# Mutating an antibody Fv against a bacterial nuclease

The target is a putative pre-16S rRNA nuclease from bacteria: MRWLSIDHGTKKIGLAFSDELEILASPFEVWPQEEERTLDRLARLCREEGVQALCVGLPRHKDGAESATAPAARAFGESLAARTGLPLRFVNEHLSSAEAERLLRERGVKPEKRKLLLDAAAAAVILSELLEDRRAKGIAPAELD

The starting binder is an antibody Fv: VH: EVQLVQSGAEVKKPGASVKVSCKASGYEHALAMIYWVRQAPGQGLEWIGEIGAMFLKTNFNEKFKSRATLTVDTSTSTAYLELSSLRSEDTAVYYCARNSMRGYWGQGTLVTVSS VL: DIQMTQSPSSLSASVGDRVTITCKASQNIYKSLAWFQQKPGKAPKGLIRSGSTLLSGVPSRFSGSGSGTDFTLTISSLQPEDFATYYCQQGQRGTMTFGQGTKVEIK

The predicted pose of the binder on its target:
């Protein structure tokens, strides 16, 4: 399936896509978080890009406990799923921003640009984890579960 | 606005290699998926493959898998297609496209293979 | 691999004509079909996704229909800027495959 992955934040959101075969998980963009306007814009993006499923990260503390911001991320994902009619999956984020920053550094992205790309890279890390879990469970790209 | 600027036209002999570049105009596009498509003169579009820059994963049309190499230099926001063991039938305009073939395309690069 | 066959390979039409282009897949691709427009010397431009979904900025005279193996692109009233080559494309079965193209020429 072609997934849209969202790293939800109060000021910005990070976006990433998979290909339909779930081979690629790639950062797309970082958008301002403008609530209803952002949800409308995302619904249009899903239609135009042929998104088949949604993935939203649930923030976690370093010890693995769910963050106080996870309810907001969950509510945002549910609102988008309602607007699009698309299936929704949550991924427990654990150090996704740290992993994203490490990968950006490893790819030679300059420090100033890493800050601007971090949220999209985090969305791609979240998505990569989902796709790896699906492969490990033997779920085919054409199947939801 | 996103611009994808490709390298200039090239003339090659059979058996040589060519390396086509595709530079994105903004930092936010450095890690996007890049698709590669070609078009022989007077003919239709042919998908070559795709690359994700962050995890360095690729997917190829099987026809090109043994001869095509896709790379990305994220510090310059530039993707590369290298095609080896060139034949006359590889004469084509080569296009890159970002994230979706529906949106942002490069201007194309003519590669001519002749003796 | 999935083969995509377009019909006709070319047609001549006048401004204002209704134009219909068909695309047939060798296997069921459900609704995973896109339509592209290409003018000479230019990169392709997307028109339709998922068989019938019109992309942003594409005029409403363009429409797509079909599912499974048989798909249609329709231009309800041909305009001067619509003289171009049109391609269908699928990405369902592990690779991207284009149709051979349909050239729409001025009569």

Binder residues carry the prefix H: for the heavy chain or L: for the light chain, and target residues have none. Numbering runs sequentially along each chain rather than following an antibody scheme.

The site has two chemical faces. On one, A25 and P27 in a strand join helical L103, A121, A124 and V125 to form a hydrophobic surface, bordered by R107 and met by CDR-H1 and CDR-H2. The other, around D19, E20, E48 and E49, is largely acidic and lies toward CDR-H3 and the light chain.

All structures and outcomes here are computed predictions, not measurements. Each mutant is built from, and compared with, the best design so far, called the working design.

## H:L56D and L:L55R

This mutant's predicted affinity is roughly maintained. In CDR-H2, H:L56 rests against R107, while aspartate only grazes it and forms no salt bridge despite its opposite charge. Neither residue at L:55, in CDR-L2, holds a steady contact. The starting design stays.

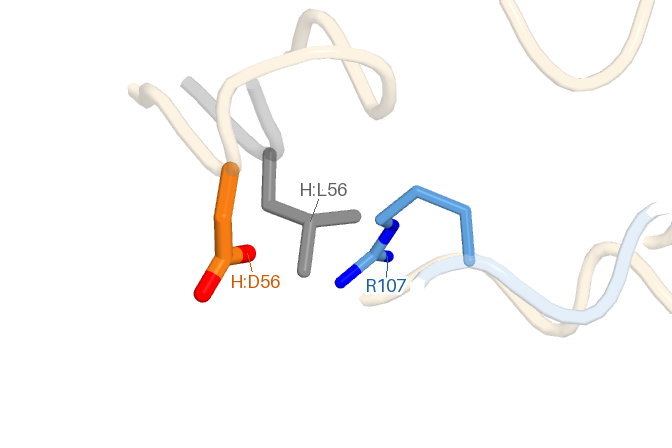
H:L56D beside R107, with the old side chain in gray, the new one in orange and the target in blue. The close-ups each come from a single predicted structure, whose polar contacts are dashed; the description keeps to bonds found in a majority of the models.

## H:L31K and L:G94Q

With these mutations in place, predicted binding falls sharply. H:L31 in CDR-H1 sits against P27, and L:G94 in CDR-L3 just brushes L21. The mutant cannot be placed reliably on the target, so its contacts are unknown. A charge beside the hydrophobic surface is a plausible cause, though the glutamine may contribute. Both are dropped.

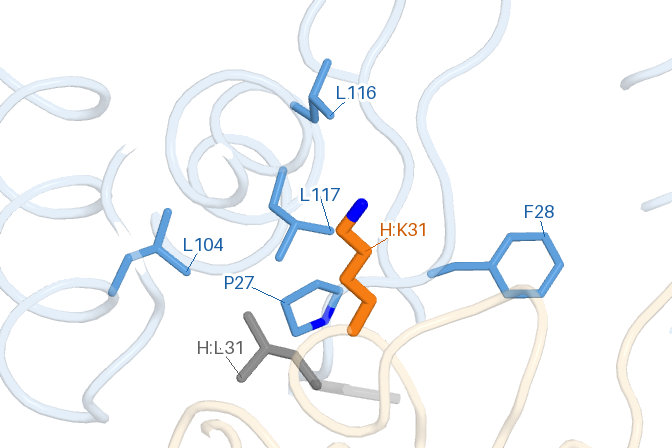
H:L31K laid onto the earlier design's pose, near P27, F28, L104 and L117.

## L:S56H

L:S56H is expected to leave binding about as it is. Serine and histidine at this CDR-L2 position both lie against E48, and the larger ring finds no new partner. Serine stays.

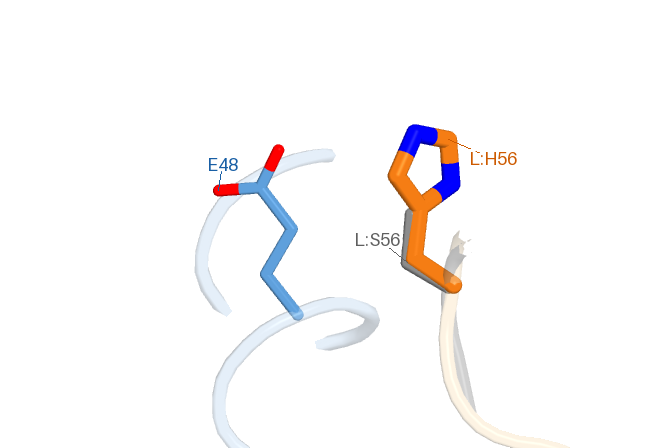
L:S56H next to E48, with the old binder laid onto the new pose.

## H:L31F

Here's what H:L31F does to this binder: it raises predicted affinity. Leucine reaches only P27. Phenylalanine keeps that contact and extends to L104, R107 and V109, while its backbone hydrogen-bonds to S26. The broad ring probably covers nonpolar surface that leucine leaves open, linking the strand to the neighbouring helix. It joins the working design.

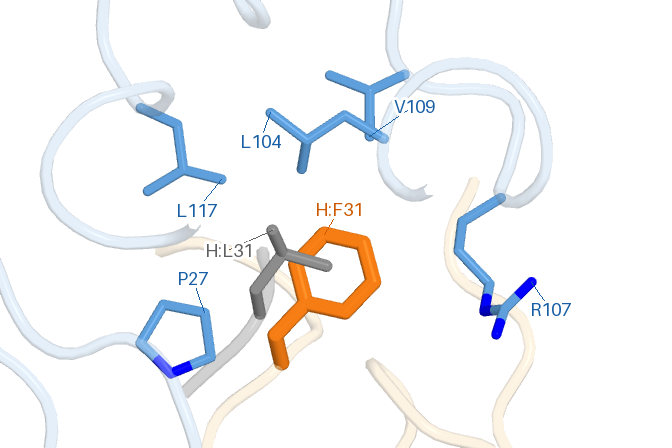
H:L31F among P27, L104, R107, V109 and L117.

## H:L56Q and L:R93M

Against the working design, this pair is predicted to make a poorer binder. Locally, little changes: H:Q56 leans on R107 as leucine does, and L:93 in CDR-L3 still only skims L21.

The pose shifts, however. H:T74 gains contact with R107, but H:F31 loses R107 and V109, and H:H29 loses its hydrogen bond to the F28 backbone. Loosening CDR-H1 may be the cost, though it is unclear which mutation causes it. Neither is kept.

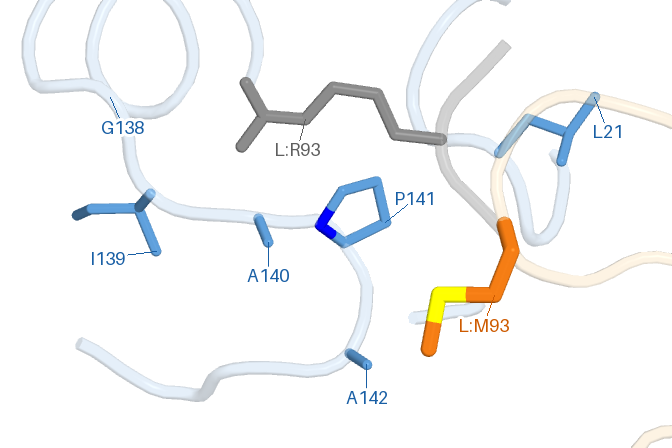
L:R93M with L21 and the stretch from G138 to A142.

## H:K57Y

The H:K57Y mutant's predicted affinity decreases. This CDR-H2 lysine sits near the like charge of R135, but also forms a salt bridge with E132. Tyrosine trades both for nonpolar contact with I23 and L24, and the binder moves.

H:R102 gains a salt bridge with E48, while H:M33 leaves F17 and S18 and H:F31 loses its bond to S26. Those losses along the strands seem to outweigh the gains, and lysine stays.

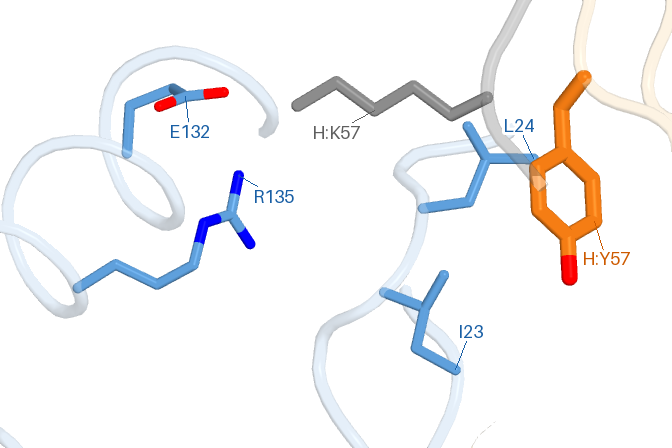
H:K57Y near I23, L24, E132 and R135.

## H:M54A

With H:M54A in place, modelled binding falls steeply. This CDR-H2 methionine reaches P27, L103 and L104, and its backbone hydrogen-bonds to R107. Alanine retains only P27, and neighbouring H:F55 slips from A25 and V125 toward A121. A lone methyl group probably leaves a gap in the hydrophobic centre of the interface. The mutation is discarded.

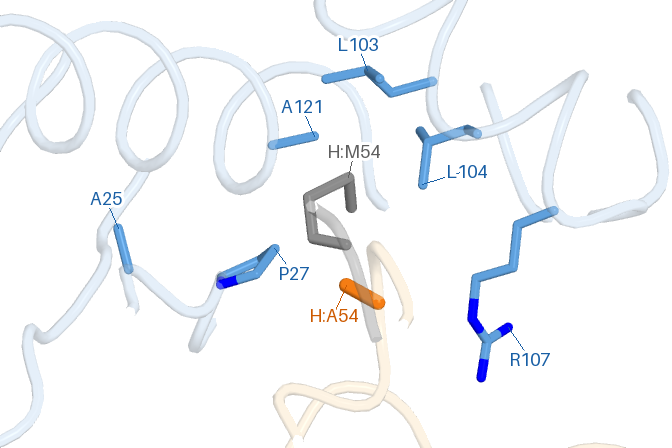
H:M54A amid P27, L103, L104, R107 and A121.

## H:T58V and L:R49Y

These mutations are expected to leave binding much the same. H:58 in CDR-H2 gives up a glancing contact with I23. In the light framework, tyrosine keeps arginine's contact with G50 and adds Q52. Elsewhere, H:R102 gains a hydrogen bond to the G50 backbone and H:K57 loses its salt bridge, so the changes may cancel. Neither mutation is carried forward.

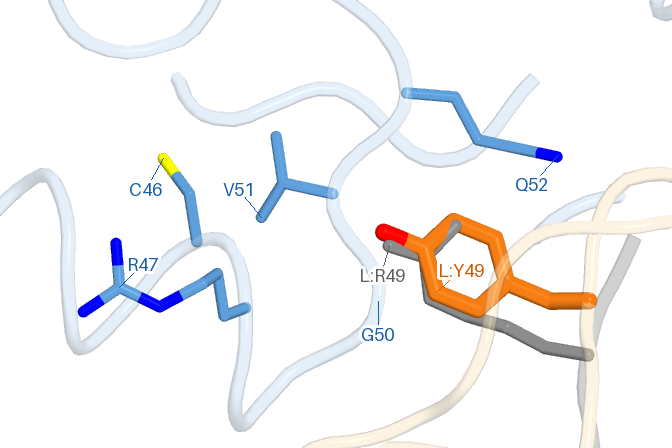
L:R49Y alongside C46, R47, G50, V51 and Q52.

## L:Y30K and L:R93Y

Here's what this pair does: it raises computed affinity. In CDR-L1, L:Y30 lies against A142, whereas lysine forms a salt bridge with E143. Meanwhile L:93, previously just brushing L21, takes over the A142 contact as a tyrosine.

Nearby L:Q92 meets E20 and hydrogen-bonds to Q52 and the P141 backbone, although H:K57 loses its bridge to E132. The light chain appears to fit the target's acidic C-terminal tail better. Neither mutation can be credited alone, and both enter the working design.

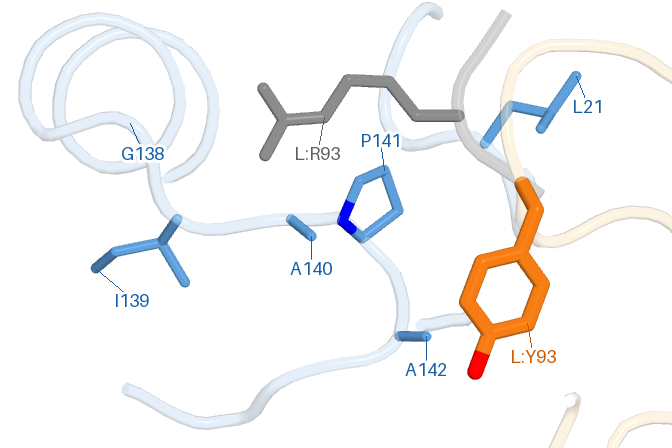
L:R93Y with L21 and residues G138 through A142.

## H:M54L

Against the working design, H:M54L is predicted to give a poorer binder. Leucine keeps P27, L103, A121 and the backbone bond to R107, but loses L104. H:H29 also lets go of P27, F28 and L117. In this setting, the shorter, branched side chain may fit less easily than flexible methionine. The working design is unchanged.

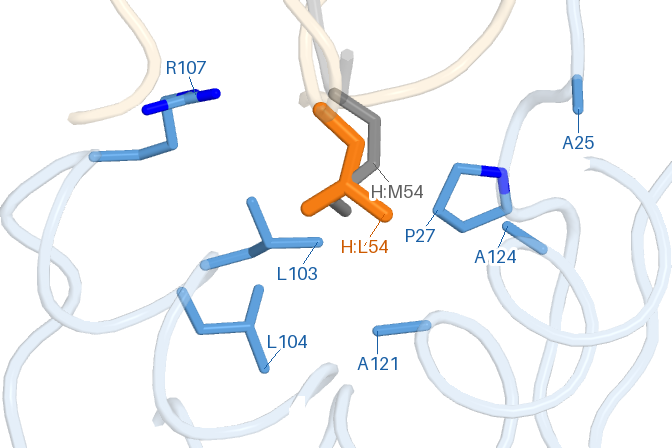
H:M54L among P27, L103, L104, R107 and A121.

## H:F55L and L:R49L

This mutant's predicted affinity decreases. H:F55 in CDR-H2 nestles among A25, L103, A124, V125 and S128, where leucine makes only faint contact. L:L49 still meets G50 but lacks arginine's hydrogen bond to the R47 backbone, and L:Q92 loses E20, Q52 and P141. An underfilled hydrophobic pocket is a likely cause, but the two effects cannot be separated. Both mutations are dropped.

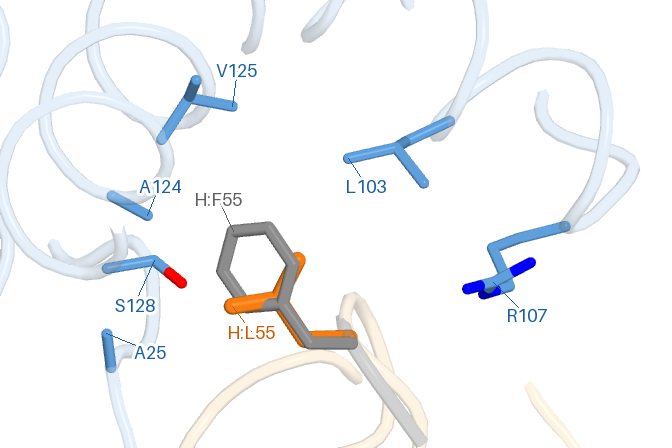
H:F55L with A25, L103, R107, A124, V125 and S128.

## H:M54L and H:S100G

With these two in place, predicted binding falls. Leucine again misses L104, while H:100 in CDR-H3 swaps a marginal contact with R2 for one with E49. The light chain gains contacts at E20, R47 and E48, apparently too little to offset the lost hydrogen bonds from H:F31 to S26 and H:N99 to E49. The pair is set aside.

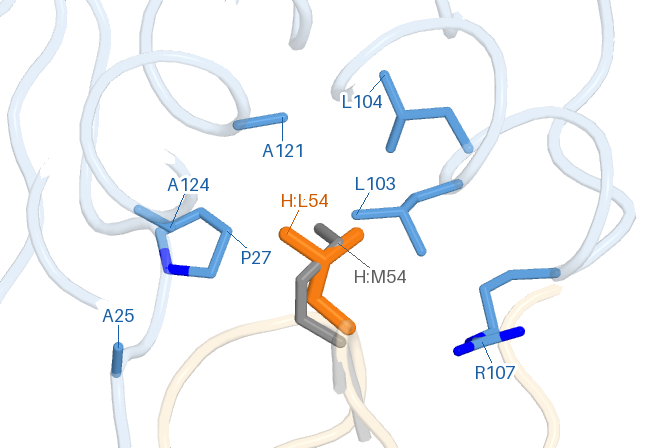
H:M54L near A25, P27, L103, L104 and A124.

## H:M54L and L:M96Y

This combination is expected to improve binding. In CDR-L3, L:M96 touches only L21. Tyrosine keeps that contact, lies against E20 and hydrogen-bonds to both its side chain and its backbone, using a hydroxyl that methionine lacks. H:L54 here retains all of H:M54's contacts, including L104, though L:Q92 loses E20, Q52 and P141.

Since H:M54L alone weakens predicted binding in the same working design, the gain points to L:M96Y. Whether leucine helps alongside it or is merely tolerated is unknown. Both are carried forward.

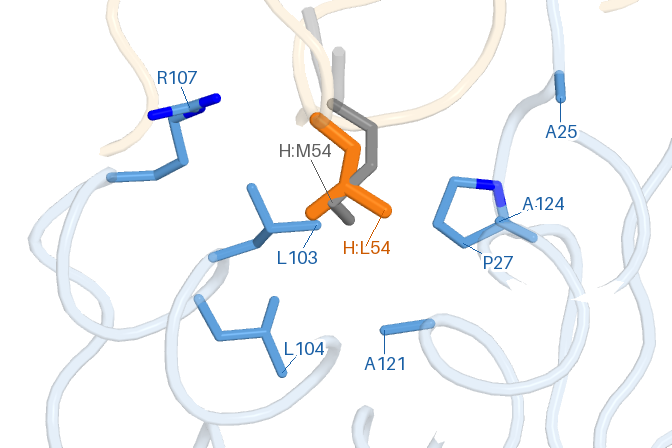
H:M54L beside P27, L103, L104, R107 and A121.

## H:I51L and L:Y96R

Here's what these mutations do: they lower predicted affinity greatly. H:51 in CDR-H2 hardly reaches L24 in either form. L:R96 keeps L21 and gains a salt bridge with D19, but gives up tyrosine's hold on E20. Across the interface, H:H29 and H:F31 lose L117.

The salt bridge seems a poor substitute for tyrosine's fit, although H:I51L could also disturb the heavy-chain loops from within. Neither is kept.

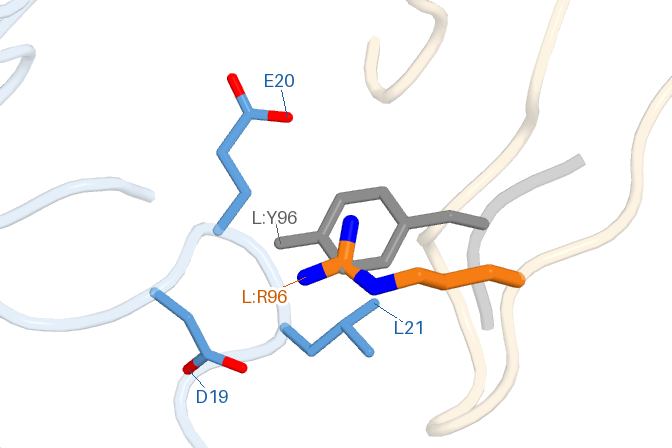
L:Y96R facing D19, E20 and L21.

## L:S50Y and L:T95M

Against the working design, this pair is predicted to leave the binder about unchanged. In CDR-L2, serine's hydrogen bond to Q52 gives way to a tyrosine that touches E20, G50 and Q52 and bonds to the G50 backbone. L:95 in CDR-L3 only grazes L21 either way. The contacts don't explain why the extra coverage brings no clear gain, and the working design stays.

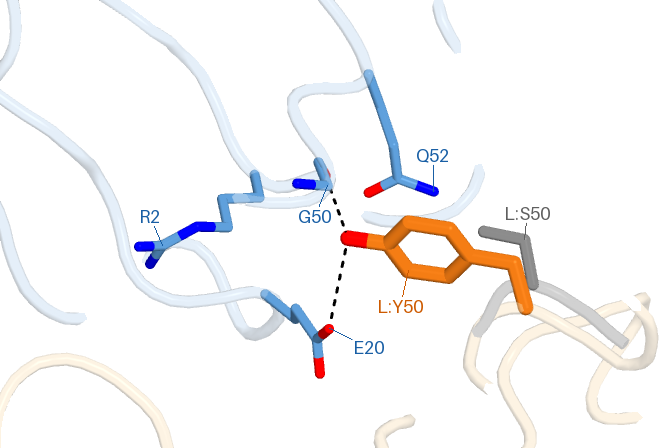
L:S50Y among R2, E20, G50 and Q52.

## The final design

The best design carries H:L31F, H:M54L, L:Y30K, L:R93Y and L:M96Y. It is predicted to bind far better than the start, with a confidently modelled interface.

Its sequence is: VH: EVQLVQSGAEVKKPGASVKVSCKASGYEHAFAMIYWVRQAPGQGLEWIGEIGALFLKTNFNEKFKSRATLTVDTSTSTAYLELSSLRSEDTAVYYCARNSMRGYWGQGTLVTVSS VL: DIQMTQSPSSLSASVGDRVTITCKASQNIKKSLAWFQQKPGKAPKGLIRSGSTLLSGVPSRFSGSGSGTDFTLTISSLQPEDFATYYCQQGQYGTYTFGQGTKVEIK

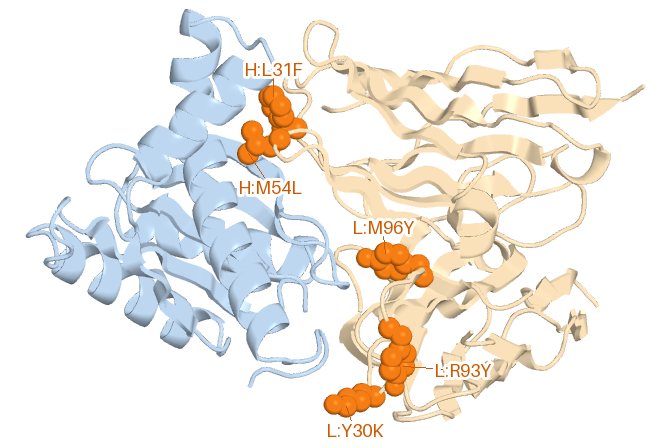
The final complex, with the target in pale blue, the binder in pale orange and side chains that differ from the start as orange spheres.

## What this target wants

The predictions favor large nonpolar side chains on the surface between P27 and the helices. That means phenylalanine at H:31, methionine at H:54 (or leucine when paired with L:Y96), and probably phenylalanine at H:55. H:H29 and H:M33 extend this contact along the strands, while the CDR-H2 backbone holds R107.

On the acidic side, they favor a tyrosine at L:96 that can both cover L21 and hydrogen-bond to E20. At the tail, they favor lysine at L:30 facing E143 together with tyrosine at L:93 against A142.

They argue against a small residue at H:54 and tyrosine at H:57. Less certainly, because those mutations come in pairs, they also disfavor positive charge at H:31 or L:96. Larger rings at L:49, L:50 and L:56 show no clear benefit. Above all, the predictions favor keeping CDR-H1 and CDR-H2 seated, since mutants that loosen them tend to fare worse even when they gain contacts elsewhere.